# Designing a nanobody against a DUF192 protein

Our target is a DUF192 domain-containing protein from Candidatus Levybacteria. The site is a patch of strands and neighboring loops, where hydrophobic side chains lie among positively charged ones.

The target sequence, possibly one domain of the protein: MYNEIMIKNISKNTIISMDFNLLKDFWNKSKGLINSNIPKTIVFYTRFGIHTFGMKYPIDVIVADKKFKVIAISESLKPNRIFLWKKKGNLVIELEKDVILKTQTEINDFLELNL

Our starting nanobody: QVQLQESGGGLVQAGGSLRLSCAASEHNSRIAFMGWFRQAPGKEREFVAAISLSDGSTYYADSVKGRFTISRDNAKRTQYLQMSSLKPEDTAVYYCAALRGTTDDYVELEVLYWGQGTQVTVSS

Backbone model:
């Protein structure tokens, strides 16, 4: 990694997260980290959807394409849900609840992060 | 109460094909999608595929995309999961589900009703 592991919303000039864990393409690996009581920002790749089965609390979700343009969001996605999108996504960012609201993140915003 | 009846499970060799069916006893206005889930031993239930009742849009888990096809016969209130190129990792109990949600550029789905499940076993 050449730079900080920060995630920024450059369209809003806000900081989404000061650090994150990048997970492999296995989309269920993050359950162990989310099930801990340590809040962590999780980043992974998937194309069309995620689920929250096995989770204990709601999370915020941001989906971005290969150019880091936000294509989908879910604020306070509850446990036992499925979140799907039609446009081909590339990057999923799972966050503590209320981060989308606090950072004013919207569809079509551009993000900056170093993968 | 909506009841879902699965059929078509069984034993199949790796590389083989199988078609699952699920018929709904009735419709209600809260059901917007039909879907399939699966649960392997020792693992949590995972999403496989969904189809929108309003426009027929389909959604797939990455692990099955290109191998599985969901379809629906609205007149029969029946959806199908055509499974091809089956792998031992596809071995699971497959559950039909009726889901609520909205049809936007992205959707948030909640399962309203589950089927009883049908076993699919893929041998090497």
């Amino acid at each position: 990694m050449y730079n900080e592991i920060m995630i920024k919303n450059i369209s809003k000039n806000t900081i989404i997260s000061m650090d994150f864990n990048l997970l492999k393409d296995f989309w269920n690996k993050s359950k162990g980290l989310i099930n801990s009581n340590i809040p962590k920002t999780i980043v992974f790749y998937t194309r069309f959807g995620i689920h929250t089965f096995g989770m204990k609390y709601p999370i915020d979700v941001i989906v971005a394409d290969k150019k880091f343009k936000v294509i989908a969001i879910s604020e306070s996605l509850k446990p036992n849900r499925i979140f799907l999108w039609k446009k081909k996504g590339n990057l999923v960012i799972e966050l503590e609840k209320d981060v989308i609201l606090k950072t004013q993140t919207e569809i079509n915003d551009f993000l900056e992060l170093n993968l | 109460q909506v009841q879902l009846q699965e059929s078509g499970g069984g034993l199949v060799q790796a590389g083989g094909s199988l078609r699952l069916s699920c018929a709904a006893s009735e419709h209600n206005s809260r059901i917007a999608f039909m879907g399939w889930f699966r649960q392997a031993p020792g693992k949590e239930r995972e999403f496989v595929a969904a189809i929108s009742l309003s426009d027929g849009s389909t959604y797939y888990a990455d692990s099955v995309k290109g191998r599985f096809t969901i379809s629906r016969d609205n007149a029969k209130r029946t959806q199908y999961l055509q499974m091809s190129s089956l792998k031992p990792e596809d071995t699971a109990v497959y559950y039909c589900a009726a889901l609520r949600g909205t049809t936007d550029d992205y959707v948030e789905l909640e399962v309203l009703y589950w089927g009883q499940g049908t076993q699919v076993t893929v041998s090497s």

Every structure and binding outcome here is computed; none is measured. Numbering runs sequentially along each chain, without an antibody scheme.

At the start, Asp105, Val107 and Leu109 in the binder's CDR3 loop make backbone hydrogen bonds to target Lys86, Leu84 and Ile82, respectively. Binder Phe37 and Phe47 add packing from the framework, while binder Asp55 and Glu110 form salt bridges with target Lys86 and Arg81. Each mutant is built on, and compared with, the best design so far, which we call the reference. All replacements are in the binder.

## Aspartate 105 to glutamate, tyrosine 106 to tryptophan

Changing aspartate 105 to glutamate and tyrosine 106 to tryptophan is predicted to be roughly neutral for binding. Position 105 trades its backbone bond with target Lys86 for a salt bridge to Lys87. The tryptophan keeps tyrosine's contacts with target Ala72, Ile73, Phe83 and Trp85, reaches target Ile107, and hydrogen-bonds to the Ile73 backbone. But binder Val107 loses its packing against target Leu84. Gains and losses may cancel, and we keep the starting design.

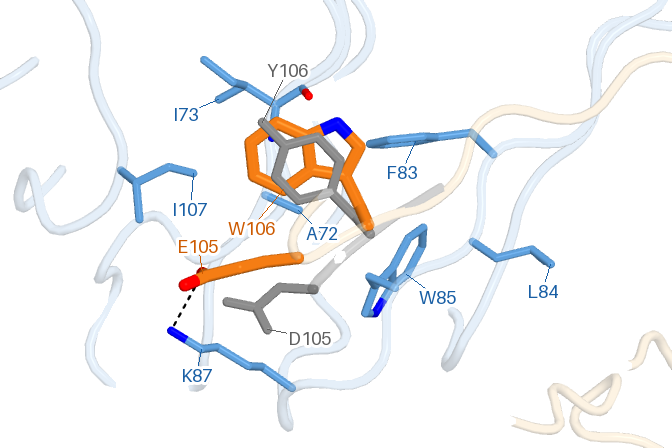
Aspartate 105 to glutamate and tyrosine 106 to tryptophan, with old side chains gray, new ones orange, and target residues including Ile73, Trp85 and Lys87 blue. Dashes in these pictures mark polar contacts in a single prediction; the text counts only contacts that most of the models share.

## Glutamates 108 and 110 to asparagine

If we test glutamates 108 and 110 to asparagine, the mutant should come out behind the reference. In CDR3, Glu108 hydrogen-bonds to target Ser74 and rests against Leu77, while Glu110 pairs with target Arg81. The mutant cannot be placed reliably on the target. Losing negative charge beside that arginine is a plausible cause.

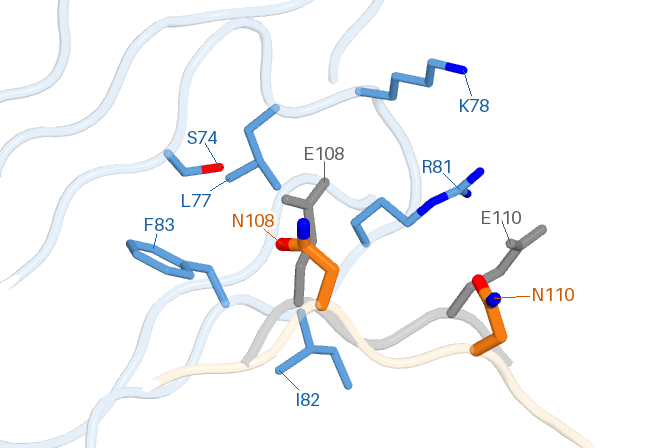
Glutamates 108 and 110 to asparagine, with target Ser74, Leu77 and Arg81.

## Tyrosine 106 to glycine, valine 107 to isoleucine

The predicted consequence of tyrosine 106 to glycine with valine 107 to isoleucine is strengthened binding. Glycine gives up the ring's broad packing and only grazes target Phe83 and Leu84. Binder Ile107 keeps the backbone bond and packing with target Leu84, and also reaches Lys86.

Elsewhere, binder Phe33 meets target Leu84 as binder Phe47 exchanges that contact for His51. Binder Tyr59 loses target Lys86, and binder Asp62 loses its bond to the target's Arg47 backbone. A more flexible loop with a larger neighboring side chain may settle better, though we cannot credit either replacement alone. Both enter the reference.

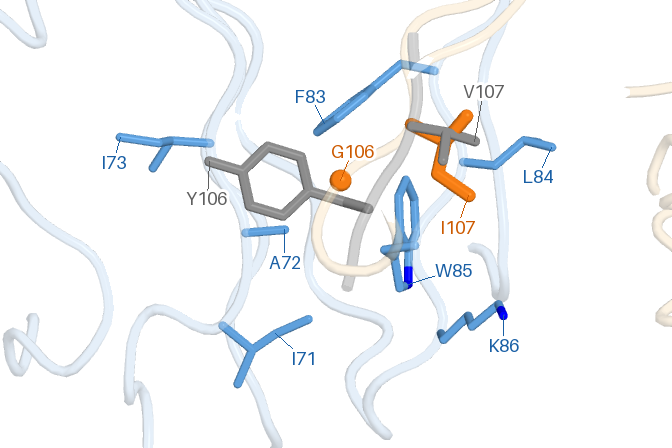
Tyrosine 106 to glycine and valine 107 to isoleucine, with target Phe83, Leu84 and Lys86.

## Aspartate 55 to glycine, tyrosine 59 to phenylalanine, aspartate 104 to serine, leucine 109 to alanine

Together, these four replacements are predicted to be unfavorable for binding. In the reference's CDR2, Asp55 pairs with target Lys86, and Tyr59 lies against target Phe48 and Leu84. In CDR3, Asp104 has no lasting partner, while Leu109 covers target Ile82 and Leu84. No dependable complex emerges for the mutant. Removing a salt bridge and shortening a hydrophobic side chain could both contribute.

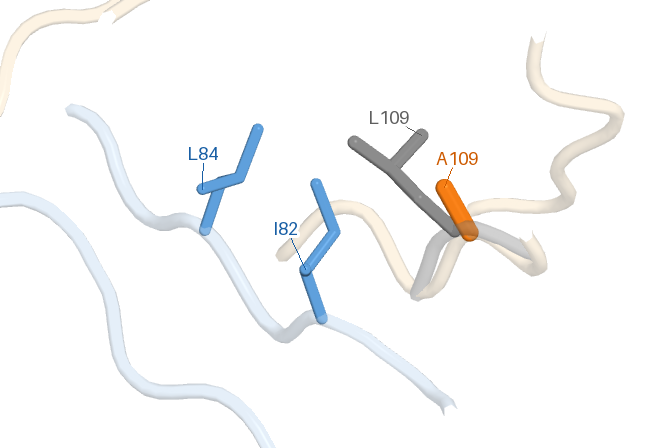
Leucine 109 to alanine, with target Ile82 and Leu84.

## Leucine 99 to glutamine

If leucine 99 to glutamine is tested, it should fall far behind the reference. This CDR3 leucine only brushes target Ile82, and the mutant's placement is uncertain. So light a contact hardly explains the loss. Perhaps a polar amide disturbs hydrophobic packing that supports the loop.

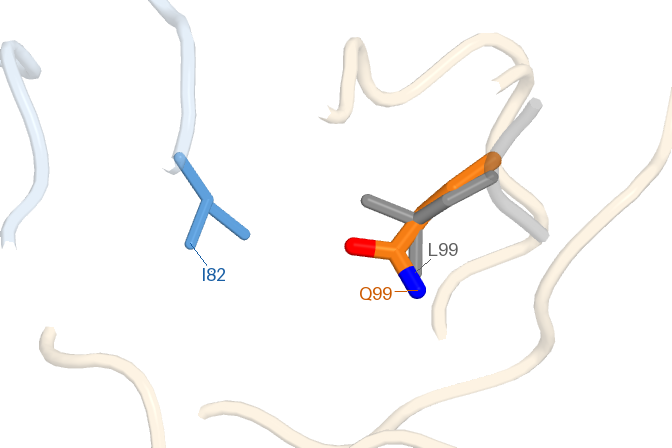
Leucine 99 to glutamine, with target Ile82.

## Alanine 32 to serine, serine 57 to tyrosine, leucine 99 to phenylalanine, glutamate 108 to aspartate

The expected consequence of these four replacements is stronger binding. Position 32, in CDR1, still has no steady contact. In CDR2, Tyr57 lies against target Lys86, where serine had no partner. In CDR3, Phe99 turns a light touch on target Ile82 into real packing, and Asp108 leaves target Ser74 and Leu77 for a salt bridge with Arg81.

Binder Phe47 and Tyr59 regain target Leu84 and Lys86, respectively, and binder Asp105 makes a backbone bond to target Ile73. Binder Phe33 lets go of Leu84, and Phe47 of His51. Aromatic packing and charge pairing may share the credit, and we carry all four forward.

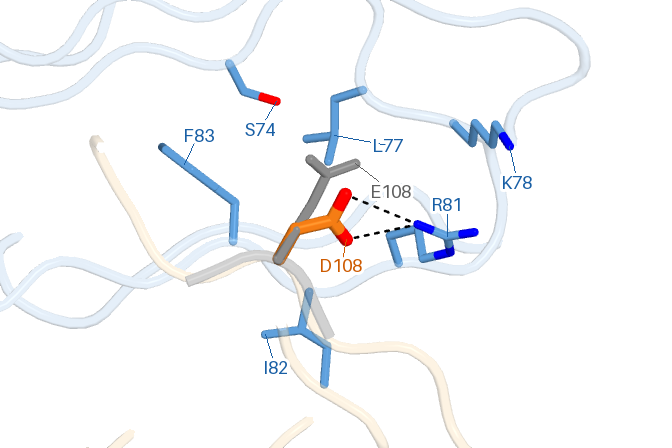
Glutamate 108 to aspartate, with target Ser74, Leu77 and Arg81.

## Aspartate 55 to tryptophan, isoleucine 107 to leucine

Aspartate 55 to tryptophan with isoleucine 107 to leucine is computed to be highly unfavorable for binding. The first removes the acid paired with target Lys86. The second moves the branch point of a side chain resting on target Leu84, and branching next to the backbone generally suits an extended strand. Either could matter, but we have no trustworthy mutant structure to inspect.

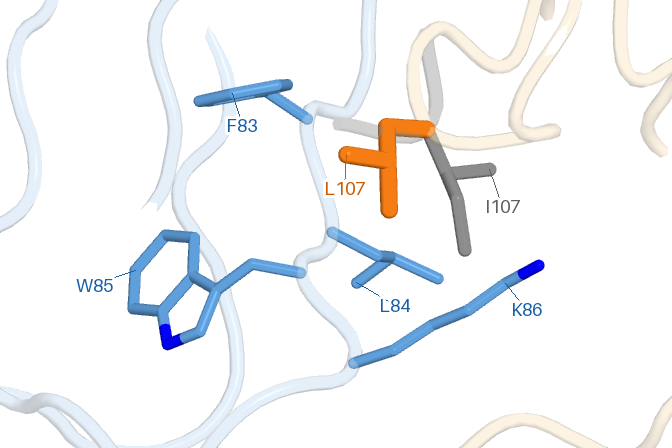
Isoleucine 107 to leucine, with target Phe83, Leu84, Trp85 and Lys86.

## Tyrosine 59 to isoleucine, aspartate 105 to asparagine

Tested together, tyrosine 59 to isoleucine and aspartate 105 to asparagine should finish far behind the reference. Binder Tyr59 spans target Leu84 and Lys86, while binder Asp105 bonds to the target's Ile73 backbone and contacts its Ile107. The mutant has no convincing docked arrangement. The missing ring, the missing charge, or both may be responsible.

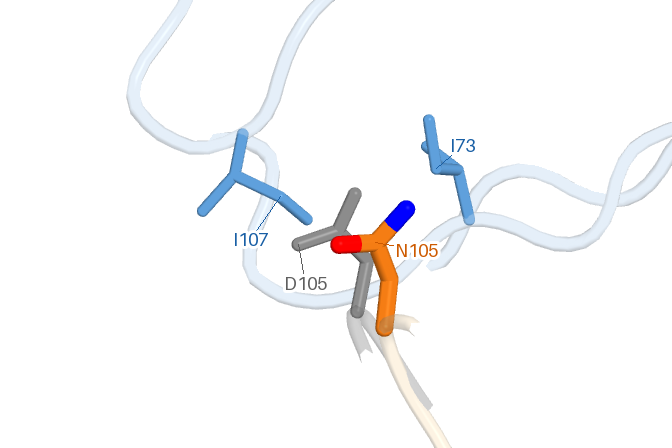
Aspartate 105 to asparagine, with target Ile73 and Ile107.

## Tyrosine 57 to leucine, tyrosine 59 to isoleucine, aspartate 105 to methionine, leucine 109 to methionine

The modelled consequence of these four replacements is greatly weakened binding. They remove both CDR2 rings from beside target Lys86 and alter the CDR3 residues facing target Ile73, Ile82 and Leu84. The new contacts are unresolved, but every incoming side chain is hydrophobic, which suggests that hydrophobicity alone is not enough.

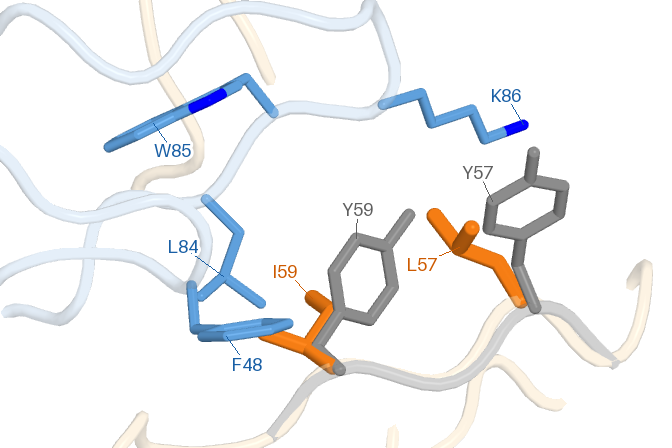
Tyrosine 57 to leucine and tyrosine 59 to isoleucine, overlaid on the reference's pose, with target Phe48, Leu84 and Lys86.

## Glycine 106 to lysine

Glycine 106 to lysine is predicted to be very unfavorable for binding. The glycine skims target Ala72, Ile73, Phe83 and Leu84, all nonpolar. We cannot locate the lysine with confidence, but a long, charged side chain would probably suit that surface poorly.

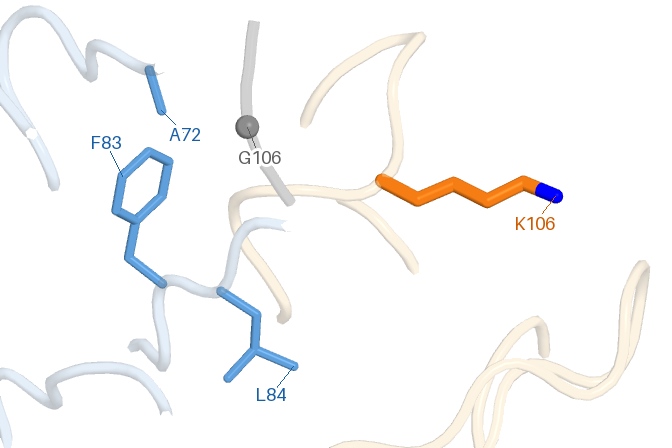
Glycine 106 to lysine, overlaid on the reference's pose, with target Ala72, Phe83 and Leu84.

## Arginine 30 to serine, phenylalanine 33 to tyrosine

If we test arginine 30 to serine with phenylalanine 33 to tyrosine, the mutant should come out ahead of the reference. Neither CDR1 position holds a steady target contact, before or after. Over in CDR3, Asp105 leaves target Ile73 and forms a salt bridge with Lys87. The benefit may be indirect, through loop shape or less positive charge facing a basic site. Both replacements join the reference.

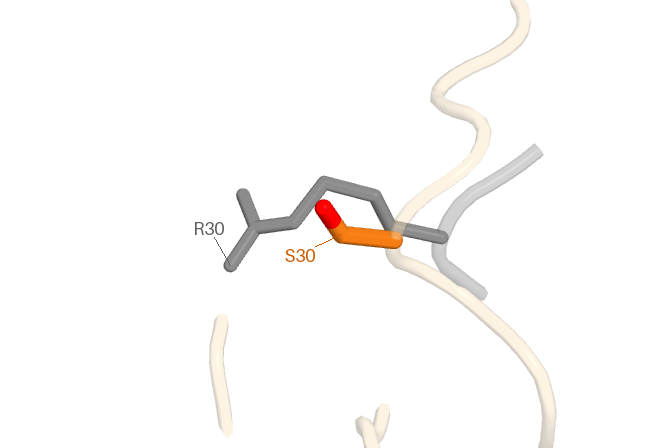
Arginine 30 to serine, with no target residue near enough to draw.

## Leucine 109 to methionine

The predicted consequence of leucine 109 to methionine alone is much weaker binding. The leucine sits against target Ile82 and Leu84 while its backbone bonds to Ile82. With methionine, no clear binding geometry appears. Both side chains are hydrophobic and similar in size, so leucine's branched shape may be what counts.

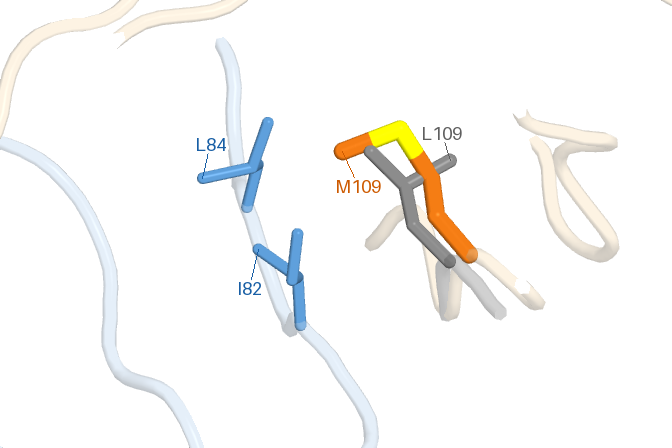
Leucine 109 to methionine, with target Ile82 and Leu84.

## Aspartate 108 to glutamate

Returning aspartate 108 to glutamate is expected to be unfavorable for binding. The aspartate now touches target Leu77 as well as pairing with Arg81. Glutamate keeps Leu77, hydrogen-bonds to target Ser74 and reaches Phe83, but forfeits the salt bridge. Binder Leu109 also loses its packing against target Ile82. The charge is unchanged, so the shorter acid seems to position it better.

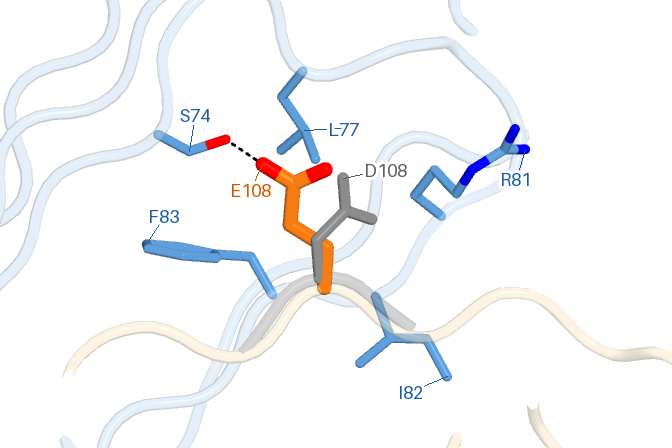
Aspartate 108 to glutamate, with target Ser74, Leu77, Arg81 and Phe83.

## Tyrosine 57 to asparagine

If tyrosine 57 to asparagine is tested, it should trail the reference by a wide margin. The tyrosine lies along target Lys86 and hydrogen-bonds to its backbone, whereas asparagine scarcely reaches it. The salt bridge from binder Asp105 to target Lys87 also disappears. A broad ring can cover a lysine's hydrocarbon stem, which a short amide probably cannot.

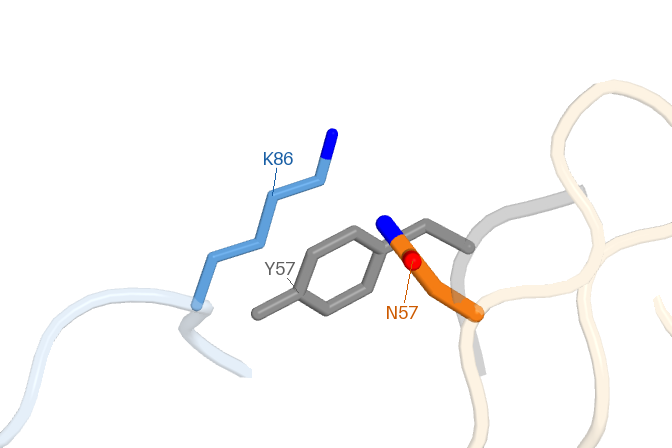
Tyrosine 57 to asparagine, with target Lys86.

## Aspartate 55 to glutamate, tyrosine 57 to leucine, glycine 106 to histidine, glutamate 110 to isoleucine

The computed consequence of these four replacements is sharply weakened binding. In the reference, binder Asp55 and Tyr57 engage target Lys86, Gly106 passes close to target Ala72, Phe83 and Leu84, and Glu110 pairs with target Arg81. The mutant loses a ring and a charge while adding bulk at 106. Its orientation is unclear, and we cannot separate those effects.

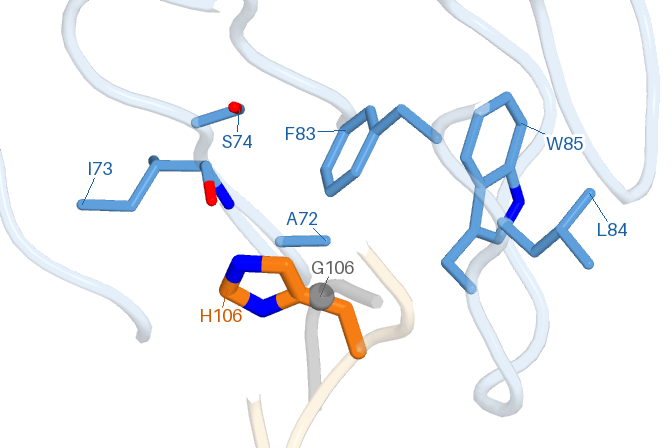
Glycine 106 to histidine, with target Ala72, Phe83 and Leu84.

## Aspartate 104 to glycine

Aspartate 104 to glycine is predicted to be favorable for binding. The aspartate has no stable partner, and glycine only grazes target Lys86. Meanwhile, binder Asp55 loses its salt bridge to that lysine, and binder Leu109 loses its packing against target Ile82 and Leu84. The contacts do not explain the gain, though glycine may let CDR3 turn with less strain. This mutant becomes the reference.

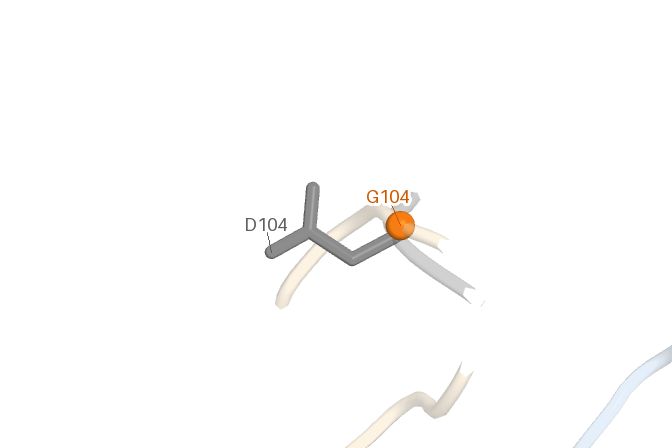
Aspartate 104 to glycine, with no target residue near enough to draw.

## Tyrosine 57 to leucine, glycine 104 to alanine

Put to the test, tyrosine 57 to leucine with glycine 104 to alanine should land far behind the reference. Both original residues meet target Lys86, the tyrosine firmly and the glycine faintly. The mutant yields no reliable complex. Losing the ring is a reasonable suspect, given the asparagine result at 57, but alanine could also restrict the loop.

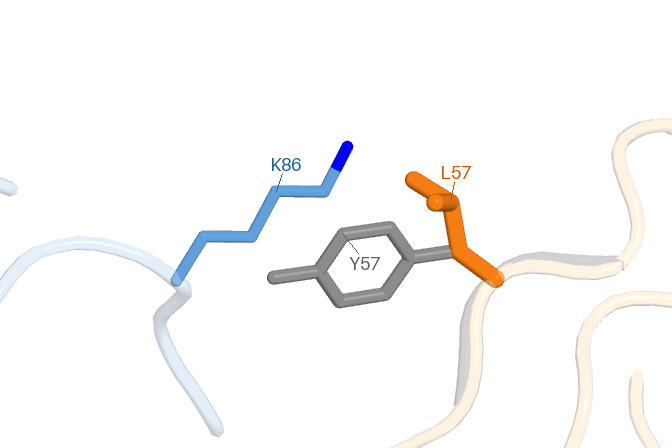
Tyrosine 57 to leucine, overlaid on the reference's pose, with target Lys86.

## Leucine 109 to glutamine

The expected consequence of leucine 109 to glutamine is severely weakened binding. By now, this leucine's steady contact is just its backbone bond to target Ile82, which glutamine could in principle make too. Yet the mutant cannot be confidently positioned. Leucine may help hold the loop in shape beside this hydrophobic patch.

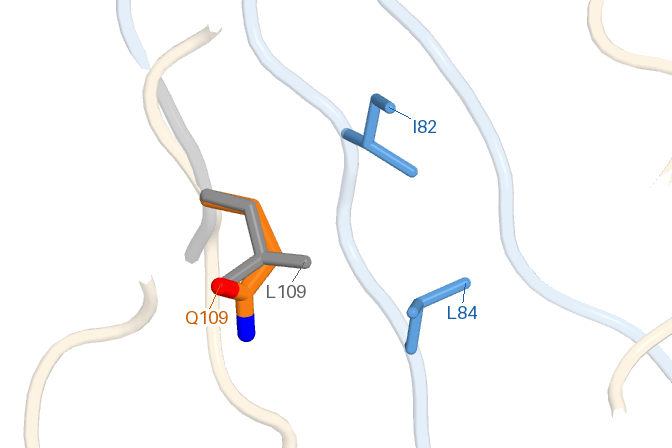
Leucine 109 to glutamine, with target Ile82 and Leu84.

## Glycine 106 to leucine, glutamate 110 to aspartate

Glycine 106 to leucine with glutamate 110 to aspartate is modelled as strongly unfavorable for binding. Leucine settles against target Ala72, without glycine's glancing contacts to Phe83, Leu84 and Trp85. Binder Asp110 still touches target Arg81 but loses the salt bridge.

Binder Phe37 and Asp55 regain target Phe53 and Lys86, while binder Phe47, Asp62 and Asp108 lose target Leu84, Arg47 and Leu77, respectively. Binder Lys65 also approaches the like-charged target Arg47. The shorter acid, the added bulk, or both may unsettle the fit.

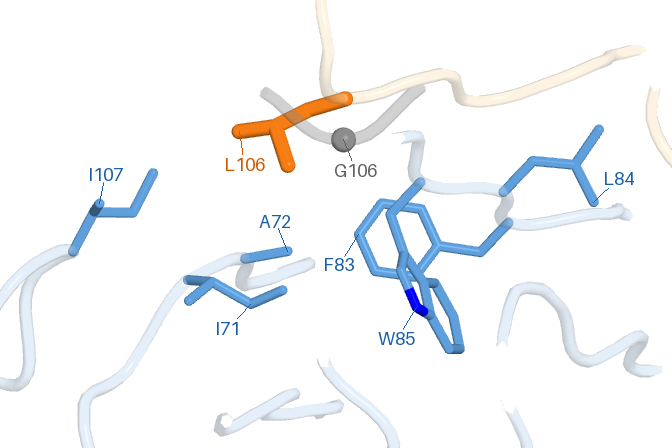
Glycine 106 to leucine, with target Ala72, Phe83 and Trp85.

## What this target wants from a binder

Our best design is the reference reached with aspartate 104 to glycine, and it is predicted to bind far better than the start. Its replacements give it Ser30, Ser32, Tyr33, Tyr57, Phe99, Gly104, Gly106, Ile107 and Asp108.

Its sequence: QVQLQESGGGLVQAGGSLRLSCAASEHNSSISYMGWFRQAPGKEREFVAAISLSDGYTYYADSVKGRFTISRDNAKRTQYLQMSSLKPEDTAVYYCAAFRGTTGDGIDLEVLYWGQGTQVTVSS

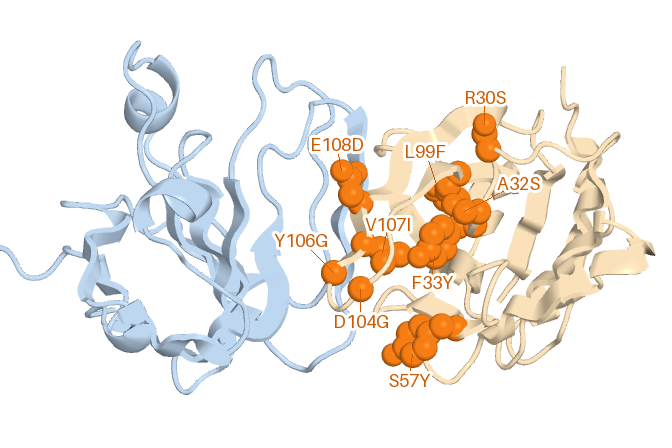
The whole final complex, with the target pale blue, the binder pale orange, and side chains that differ from the start as orange spheres.

The predictions favor a CDR3 that pairs with the target's backbone, through binder Asp105, Ile107 and Leu109 opposite target Lys86, Leu84 and Ile82. They favor branched hydrophobic side chains there, isoleucine at 107 and especially leucine at 109. Beside target Arg81, they favor acids of particular lengths: aspartate at 108 and, on evidence from combined replacements only, glutamate at 110.

Around that core, they favor aromatic packing. Binder Phe37 covers target Ile82, binder Phe47 meets target Phe48 and Leu84, and binder Tyr57 and Tyr59 lie against target Lys86. Glycine is preferred at binder position 104, and probably at 106, although it arrives there together with Ile107.

On the binder, the predictions argue against glutamine at 99, methionine or glutamine at 109, lysine at 106, and giving up the ring at 57. Even a conservative replacement can cost predicted affinity here, so match shape and reach as carefully as charge and hydrophobicity.